# Reading a minibinder's interface with a GIY-YIG domain protein

The target is a bacterial GIY-YIG domain-containing protein, possibly a single domain of a longer chain: MHYVYILKSLKDDDLYVGQTEDLKKRFKEHNDGKSISTKARRPFKLIYYEAYETSQLAIVRERSIKKFGQSYYQIKKRIGLI

The starting design is a 71-residue minibinder: DPDRPSLAVNDDGTVTVTHDGKPYTAPASEDVREYFRKSPGFAVFLQEDGRTVKVVVPAEPDLPPLVLVLQ

Computed backbone of the complex, before any changes:
Amino acid sequence: MHYVYILKSLKDDDLYVGQTEDLKKRFKEHNDGKSISTKARRPFKLIYYEAYETSQLAIVRERSIKKFGQSYYQIKKRIGLI
Amino acid sequence: DPDRPSLAVNDDGTVTVTHDGKPYTAPASEDVREYFRKSPGFAVFLQEDGRTVKVVVPAEPDLPPLVLVLQ
């Protein structure tokens, strides 16, 4: 399983989008300060993820979300951020 | 892996999502169950109450949103 996930920073109230093969481990790494990109923004809450059987599906989906286009807008709408 | 998120379509007319080793189950229509049998993935929106999840179809622009609330 390959995961595209969204964290919400409890410090700044903004989102972080990532991909992993091990959702629980990666979430813990972020909150343990093991990622430079998120260390200063701790703590995080896992609010959303998508699970795919193949890495190809997850890569395409993460790319679409990170363009901050329609896919990202639809997710924010569904989770109540807009 | 017991900690791996998973979705199961059950024979009793329900759908179960396992998140962090905890199962969340709800009844689902035949159309919803058939969708998840064929789908290469699923999406989970974690609720603040800690007791429910929403299973969502990954968004396509031309598809209606499908939201299943599980406890």

The site combines the edge of a target β-sheet with the helices beside it. In the starting complex, binder Phe42, Val44 and Leu46 form backbone hydrogen bonds with target Ala51, Tyr49 and Ile47, pairing the two proteins like neighboring strands. The binder's N-terminal loop meets target Met1, Tyr3, Lys24 and Tyr49, while a loop near its C-terminus runs past target Tyr52, Arg61 and Arg78.

All structures and effects on binding here come from computational prediction, and none has been measured. Each variant is made from and compared with the reference, meaning the best design up to that point.

## The N-terminal loop at target Tyr3 and Tyr49

Pro5Val, in the binder's N-terminal loop, is predicted to impair binding. In the reference, the proline ring rests against target Tyr3 and Tyr49. With valine, the binder cannot be placed reliably on the target, so there are no new contacts to interpret. The two residues are similar in size, but proline also restrains the backbone, and that restraint may matter here.

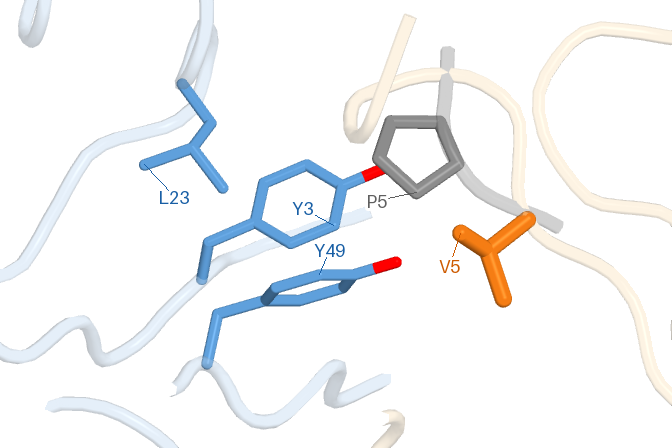
Pro5Val beside target Tyr3, Leu23 and Tyr49, with the old side chain in gray, the new one in orange and target residues in blue. Dashes in these pictures mark polar contacts in a single prediction; the description keeps to bonds found in a majority of the models.

With Pro5Leu, predicted binding is weaker. Leucine offers the same tyrosines a longer, more flexible hydrocarbon, yet the arrangement of the complex again becomes uncertain. Together, the two variants suggest that being hydrophobic is not enough at this position. Proline's compact ring, which often sits well against aromatic faces, stays in the reference.

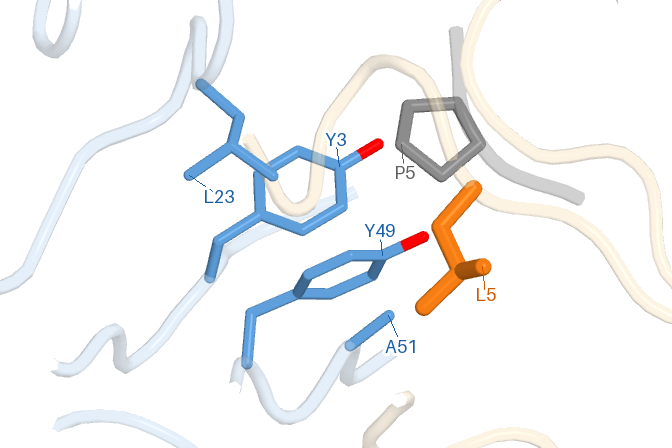
Pro5Leu, overlaid on the reference pose, with target Tyr3, Leu23, Tyr49 and Ala51.

## Along the paired strands

Ala43Phe, in the binder strand that lines the target's sheet, is predicted to diminish binding. Alanine's methyl group tucks against target Tyr48 and Glu50, whereas the phenylalanine variant yields no trustworthy binding geometry. Crowding is a plausible cause. Paired backbones hold their side chains at a nearly fixed spacing, leaving a large ring little freedom to move aside.

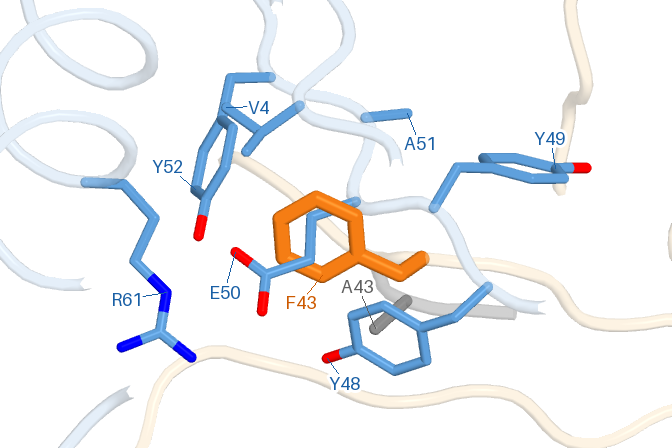
Ala43Phe, overlaid on the reference pose, among target residues including Tyr48, Glu50, Tyr52 and Arg61.

Just past the end of that strand, Leu46Tyr gives weaker predicted binding. The binder's leucine lies against the target's own Leu46 and shares a backbone hydrogen bond with target Ile47. With tyrosine, the binder's position is too doubtful to say what happens to either contact. A longer, rigid side chain with a polar tip may fit this spot poorly. The starting design remains the reference.

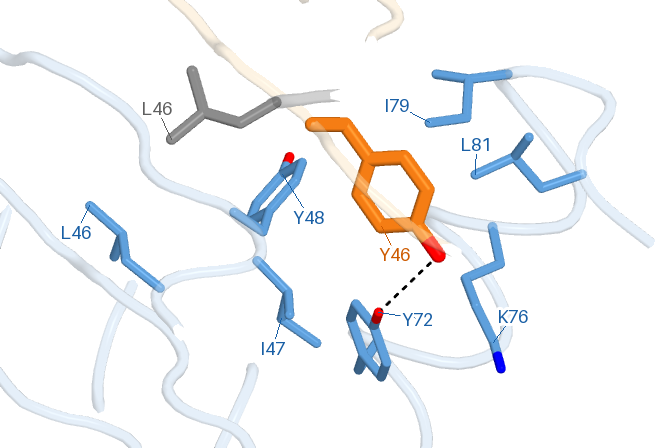
Binder Leu46Tyr with target residues including Leu46, Ile47, Tyr48 and Ile79.

## Facing the helices at target Arg61 and Arg78

Ala59Asp, in the loop near the binder's C-terminus, is predicted to improve binding greatly. Ala59 uses its backbone to hydrogen-bond with target Arg61. Asp59 only grazes that arginine in this variant, but its neighbor, binder Glu60, gains a backbone hydrogen bond to target Arg78.

An acidic side chain is a reasonable match for a surface bearing arginines, although such a faint direct contact hardly explains so large a change. The benefit may come partly from how the loop settles against the helices. Asp59 is carried forward in the new reference.

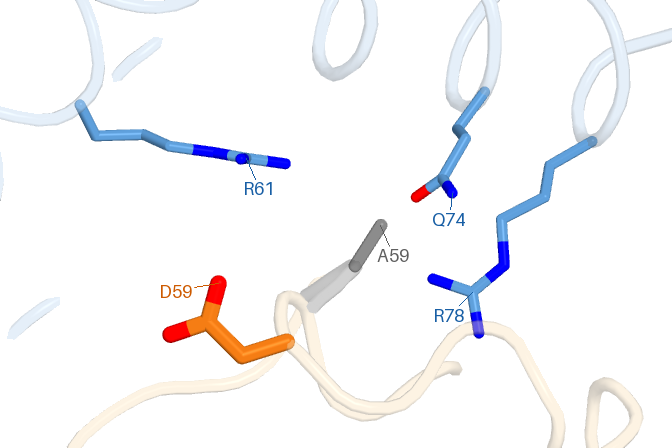
Ala59Asp with target Arg61, Gln74 and Arg78.

Phe45Ile, on the binder's pairing strand, makes predicted binding much stronger. In the current reference, phenylalanine contacts target Tyr48 and Ile79. Isoleucine keeps both and also meets target Arg78. The position stays hydrophobic, so shape is the likely difference: a compact, branched side chain may nestle between the target's strand and helix better than a broad, flat ring. The reference now contains both Ile45 and Asp59.

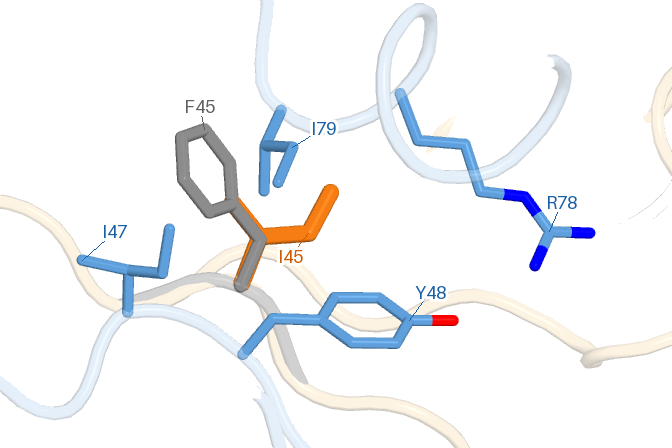
Phe45Ile with target Ile47, Tyr48, Arg78 and Ile79.

On the binder's next strand, Val56Gly is predicted to boost binding. Valine leans on target Arg78, while glycine scarcely reaches it. Elsewhere, binder Pro65 comes into contact with Arg78, and binder Ala43 loses its contact with target Glu50.

Removing a side chain can help if it lets the surrounding parts fit together better. Here the extra room or backbone freedom may let Arg78 sit more comfortably against the binder's loop, although the contacts do not establish that. Gly56 joins Ile45 and Asp59 in the reference.

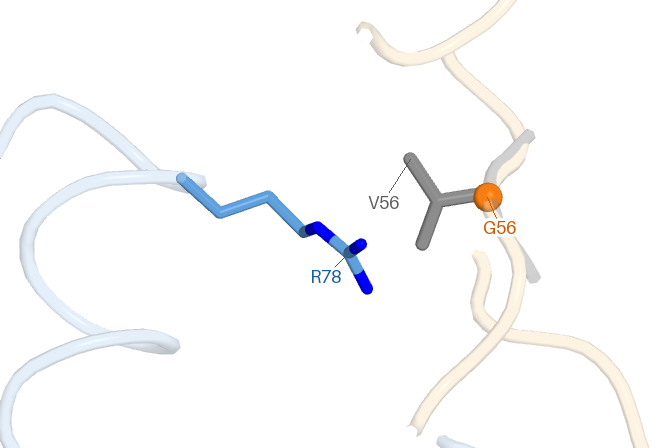
Val56Gly beside target Arg78.

Back in the loop, Asp59Tyr leaves predicted binding about the same. In the reference as it now stands, Asp59 forms a salt bridge with target Arg61. Tyrosine gives that up and instead lies against Arg61 and target Tyr52. A negative charge therefore seems dispensable here, perhaps because arginine can partner either a carboxylate or an aromatic ring. The reference keeps Asp59.

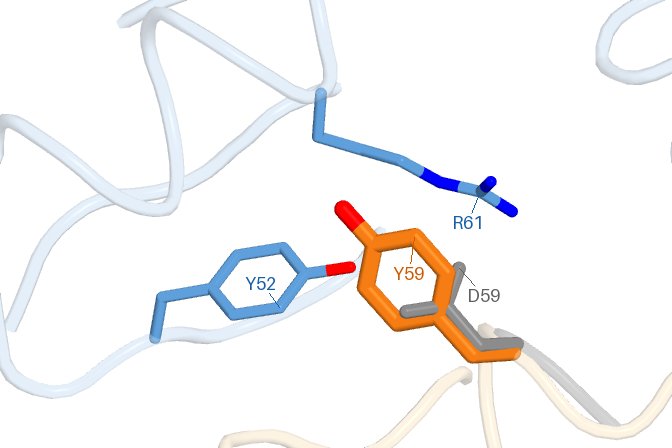
Asp59Tyr with target Tyr52 and Arg61.

## Loops flanking the paired strands

Asp20Ser, in the loop after the binder's second strand, has little effect on predicted binding. The aspartate forms a salt bridge with target Lys24, and the shorter, neutral serine makes no lasting contact with the target. Salt bridges exposed to water often contribute little, since each charge is already well solvated without its partner. That may be the case for this pair, and the mutation is not retained.

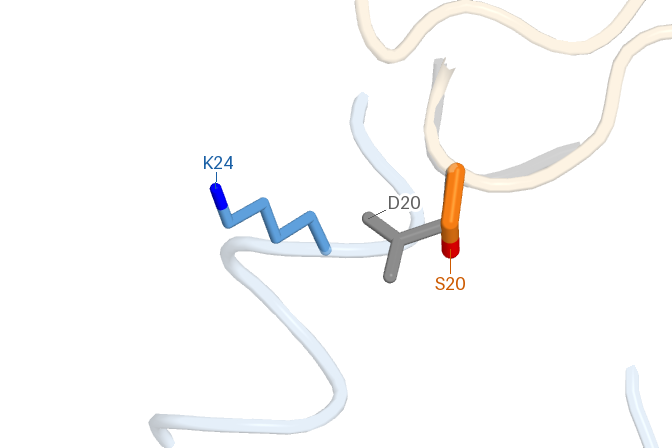
Asp20Ser beside target Lys24.

Predicted binding is also essentially unchanged by Pro40Lys, just before the pairing strand. Proline touches target Leu57 and makes a backbone hydrogen bond with target Glu53. Lysine preserves the Leu57 contact but not the hydrogen bond. Its long hydrocarbon stem may stand in for the proline ring, and the bond at this end of the pairing appears expendable. Pro40 stays.

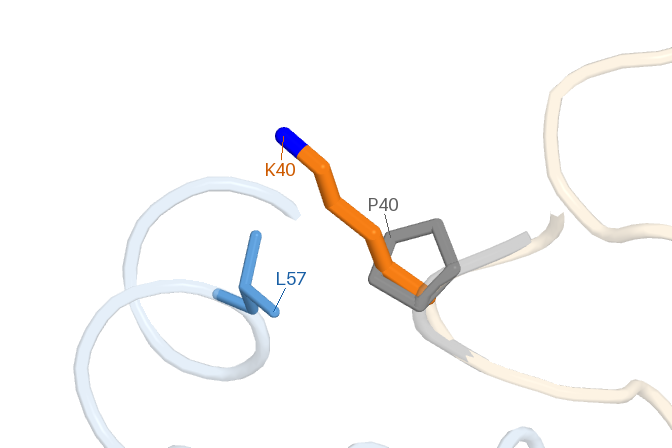
Pro40Lys beside target Leu57.

At the strand's other end, Leu46Val comes out level with the reference in predicted binding. Both side chains contact target Leu46 and Ile47, and the backbone hydrogen bond to Ile47 persists. Farther away, the salt bridge between binder Asp20 and target Lys24 disappears. Set beside the tyrosine variant, this suggests that position 46 suits a modest aliphatic side chain, with some latitude in length. Leucine is retained.

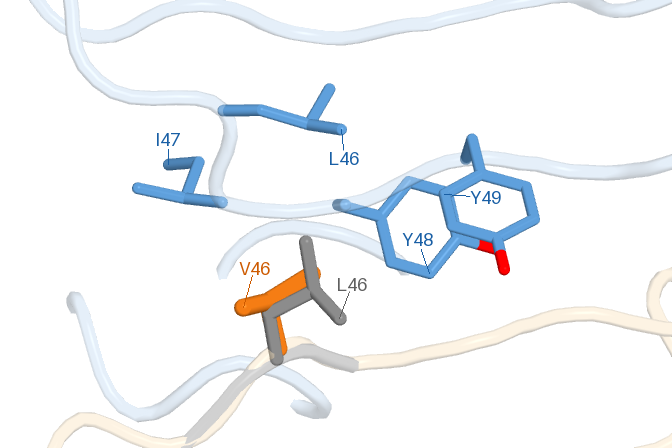
Binder Leu46Val with target Leu46, Ile47, Tyr48 and Tyr49.

Arg4Lys, in the N-terminal loop, is predicted to neither improve nor impair binding appreciably. Arginine lies alongside target Met1, whereas lysine merely brushes target Tyr3. The Met1 contact thus seems to add little. Because both residues are positive, this variant does not test whether the charge matters. The reference is unchanged.

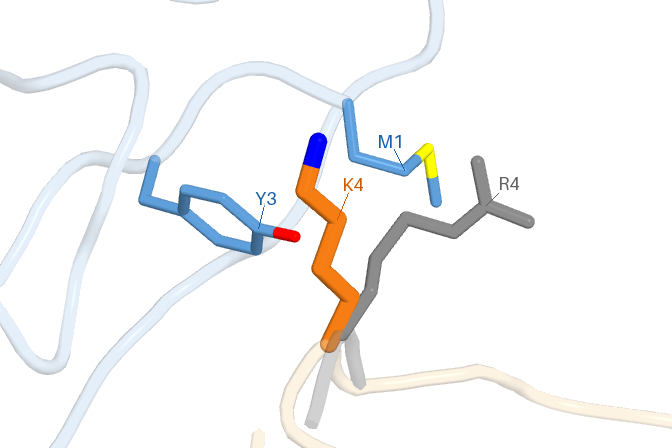
Arg4Lys with target Met1 and Tyr3.

## Around target Arg78 and Tyr52

Leu63Asp, farther along the loop that faces the helices, is predicted to diminish binding. Leucine makes only glancing contact with target Arg78, and aspartate finds no consistent partner. Binder Pro65 also loses its contact with Arg78. Across the interface, binder Arg4 leaves target Met1 and hydrogen-bonds to the backbone of target Glu21, while the backbone of binder Pro5 gains a hydrogen bond to target Tyr3.

Leucine may help shape the loop so that Pro65 can meet Arg78. Whatever the cause, placing an acid near an arginine does not guarantee a salt bridge. Leu63 stays.

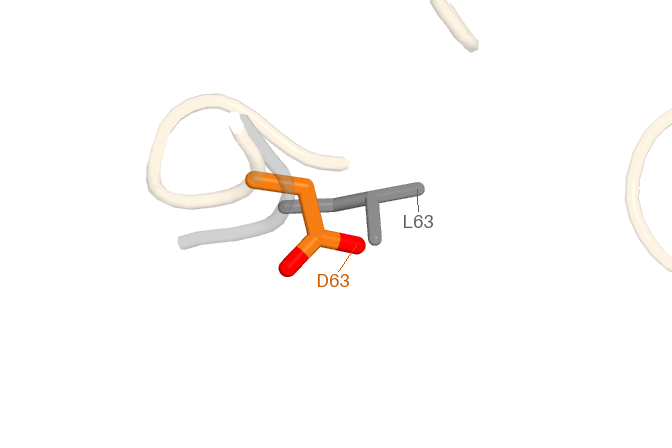
Leu63Asp in its binder loop, with no target residue near enough to be drawn.

Gly41Met, at the start of the pairing strand, leads to weaker predicted binding. Glycine sits just within reach of target Ala51 and Tyr52, and methionine makes fuller contact with Tyr52. Binder Pro40 now rests against target Glu53, binder Leu46 reaches target Tyr49, and the binder's Pro5 backbone bonds to target Tyr3. However, binder Pro65 parts from target Arg78.

Added contacts do not necessarily make a better interface. Accommodating a side chain here may shift the binder or strain a backbone shape that glycine adopts easily. The reference keeps Gly41.

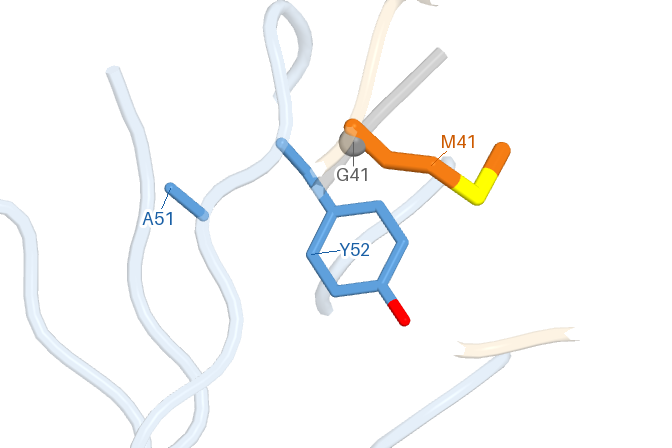
Gly41Met with target Ala51 and Tyr52.

## The acidic residues beside target Lys24

Asp3Asn, near the binder's N-terminus, makes no clear difference to predicted binding. Aspartate both lies against target Lys24 and forms a salt bridge with it. Asparagine, similar in shape but uncharged, only skims the lysine. This is a fairly direct test of the charge, and it suggests that the salt bridge is not essential. Asp3 remains.

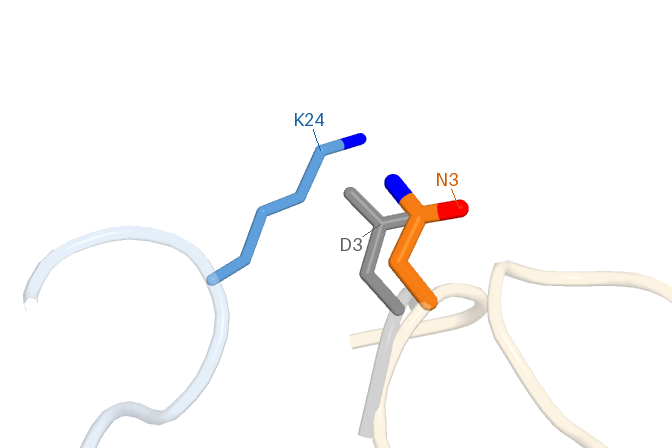
Asp3Asn beside target Lys24.

With Asp3Glu, predicted binding again holds steady. Glutamate, one methylene longer, maintains the salt bridge to target Lys24 without aspartate's close packing. Since keeping and removing the charge give similar results, this position appears tolerant, at least among these polar residues. The mutation is not carried forward.

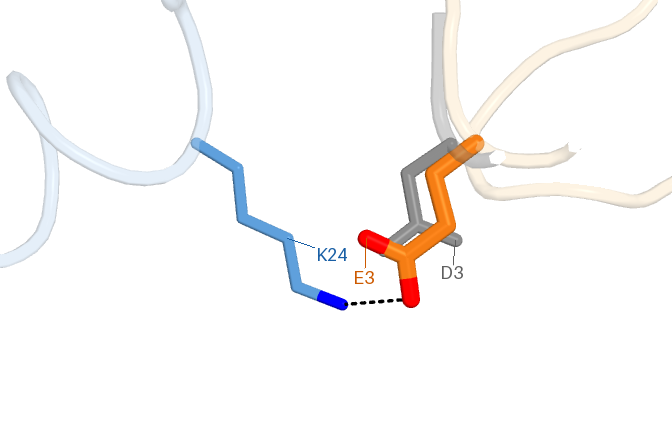
Asp3Glu beside target Lys24.

Asp20Asn, in the other binder loop facing this lysine, roughly matches the reference in predicted binding. The salt bridge to target Lys24 is lost, and asparagine, like serine before it, forms no stable replacement contact. Either binder aspartate can apparently be neutralized on its own, though these variants do not show what losing both would do. Asp20 stays.

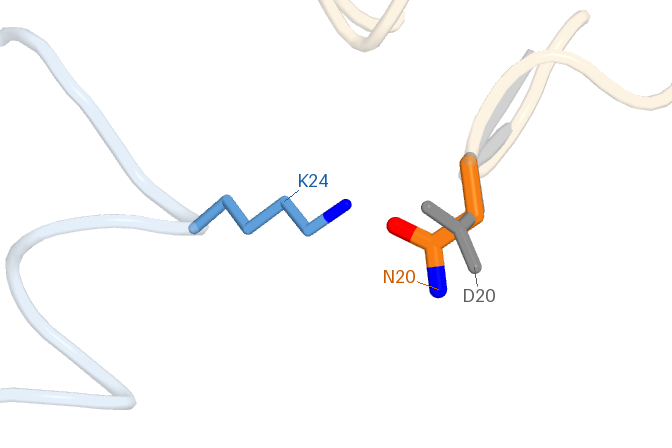
Asp20Asn beside target Lys24.

## The start of the pairing strand and the loop beyond it

Gly41Phe is predicted to impair binding. Where glycine has only marginal contact with target Ala51 and Tyr52, phenylalanine presses against Tyr52. As with methionine, contacts appear between binder Pro40 and target Glu53 and between binder Leu46 and target Tyr49, along with the hydrogen bond from the binder's Pro5 backbone to target Tyr3. Binder Pro65 again loses target Arg78, and binder Arg4 also loses target Met1.

A flexible side chain and an aromatic one produce nearly the same rearrangement, which points to added bulk or the loss of glycine's flexibility as the shared problem. Glycine is retained.

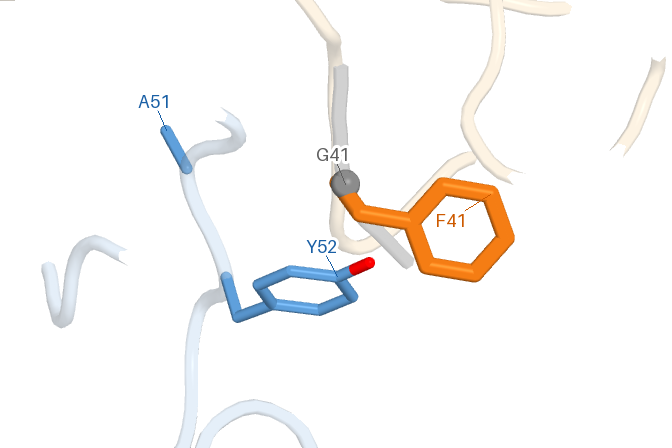
Gly41Phe with target Ala51 and Tyr52.

Arg51Lys, in the binder loop following the pairing strand, leaves predicted binding much as it was. Neither residue has a persistent contact with the target. The mutation preserves the charge at a position outside the interface, which fits the neutral result, and the reference stands.

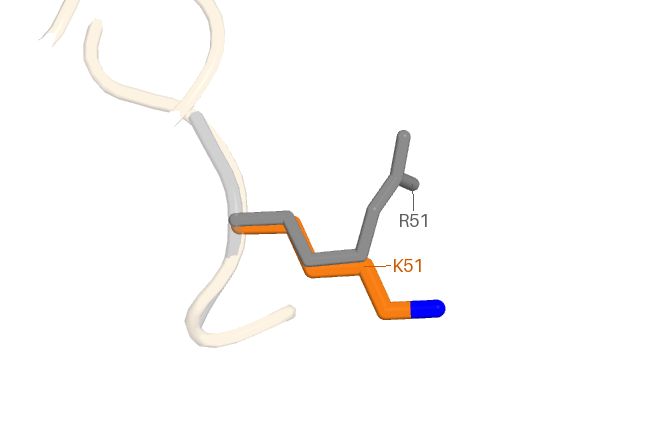
Arg51Lys in its binder loop, with no target residue within drawing distance.

## The whole interface

The best design overall carries Phe45Ile, Val56Gly and Ala59Asp: DPDRPSLAVNDDGTVTVTHDGKPYTAPASEDVREYFRKSPGFAVILQEDGRTVKVGVPDEPDLPPLVLVLQ

Its predicted binding is far stronger than that of the starting design, and its interface is modelled with confidence. All three mutations lie on the side of the binder that faces the target helices bearing Arg61 and Arg78.

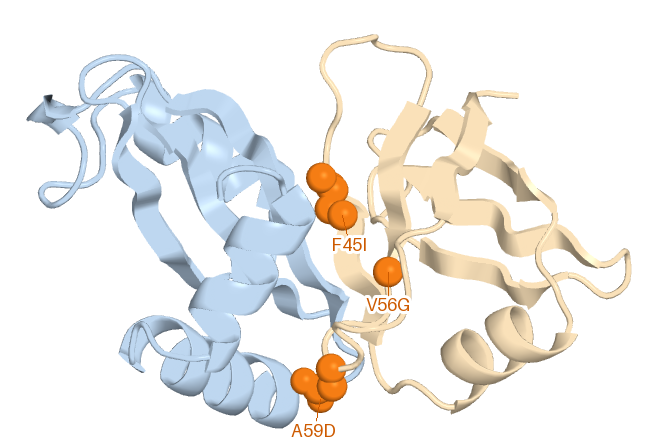
The final complex, with the target in pale blue, the binder in pale orange and the mutations Phe45Ile, Val56Gly and Ala59Asp as orange spheres.

The predictions favor a binder that extends the target's sheet, with backbone hydrogen bonds from binder positions 42, 44 and 46 to target Ala51, Tyr49 and Ile47. Along this stretch they prefer glycine at 41, a small alanine at 43, branched isoleucine at 45, and leucine or valine at 46. At each of these four positions, the aromatic residue examined gives weaker predicted binding, as does methionine at 41. Beside the strand, proline at binder position 5 is favored over valine or leucine against target Tyr3 and Tyr49.

On the helical side, the favored arrangement surrounds target Arg78 with binder Ile45, Pro65 and the backbones of Val57 and Glu60, with glycine preferred to valine at 56. Binder position 59 can meet target Arg61 with either aspartate or tyrosine, while position 63 does better with leucine than aspartate. Binder positions 3, 4, 20, 40 and 51 tolerate the single mutations tried, and neither salt bridge to target Lys24 appears necessary by itself. What the predictions discourage is adding bulk at the snug positions along the paired strands, replacing Pro5 with an ordinary aliphatic residue, and making changes that draw the binder's loop away from target Arg78.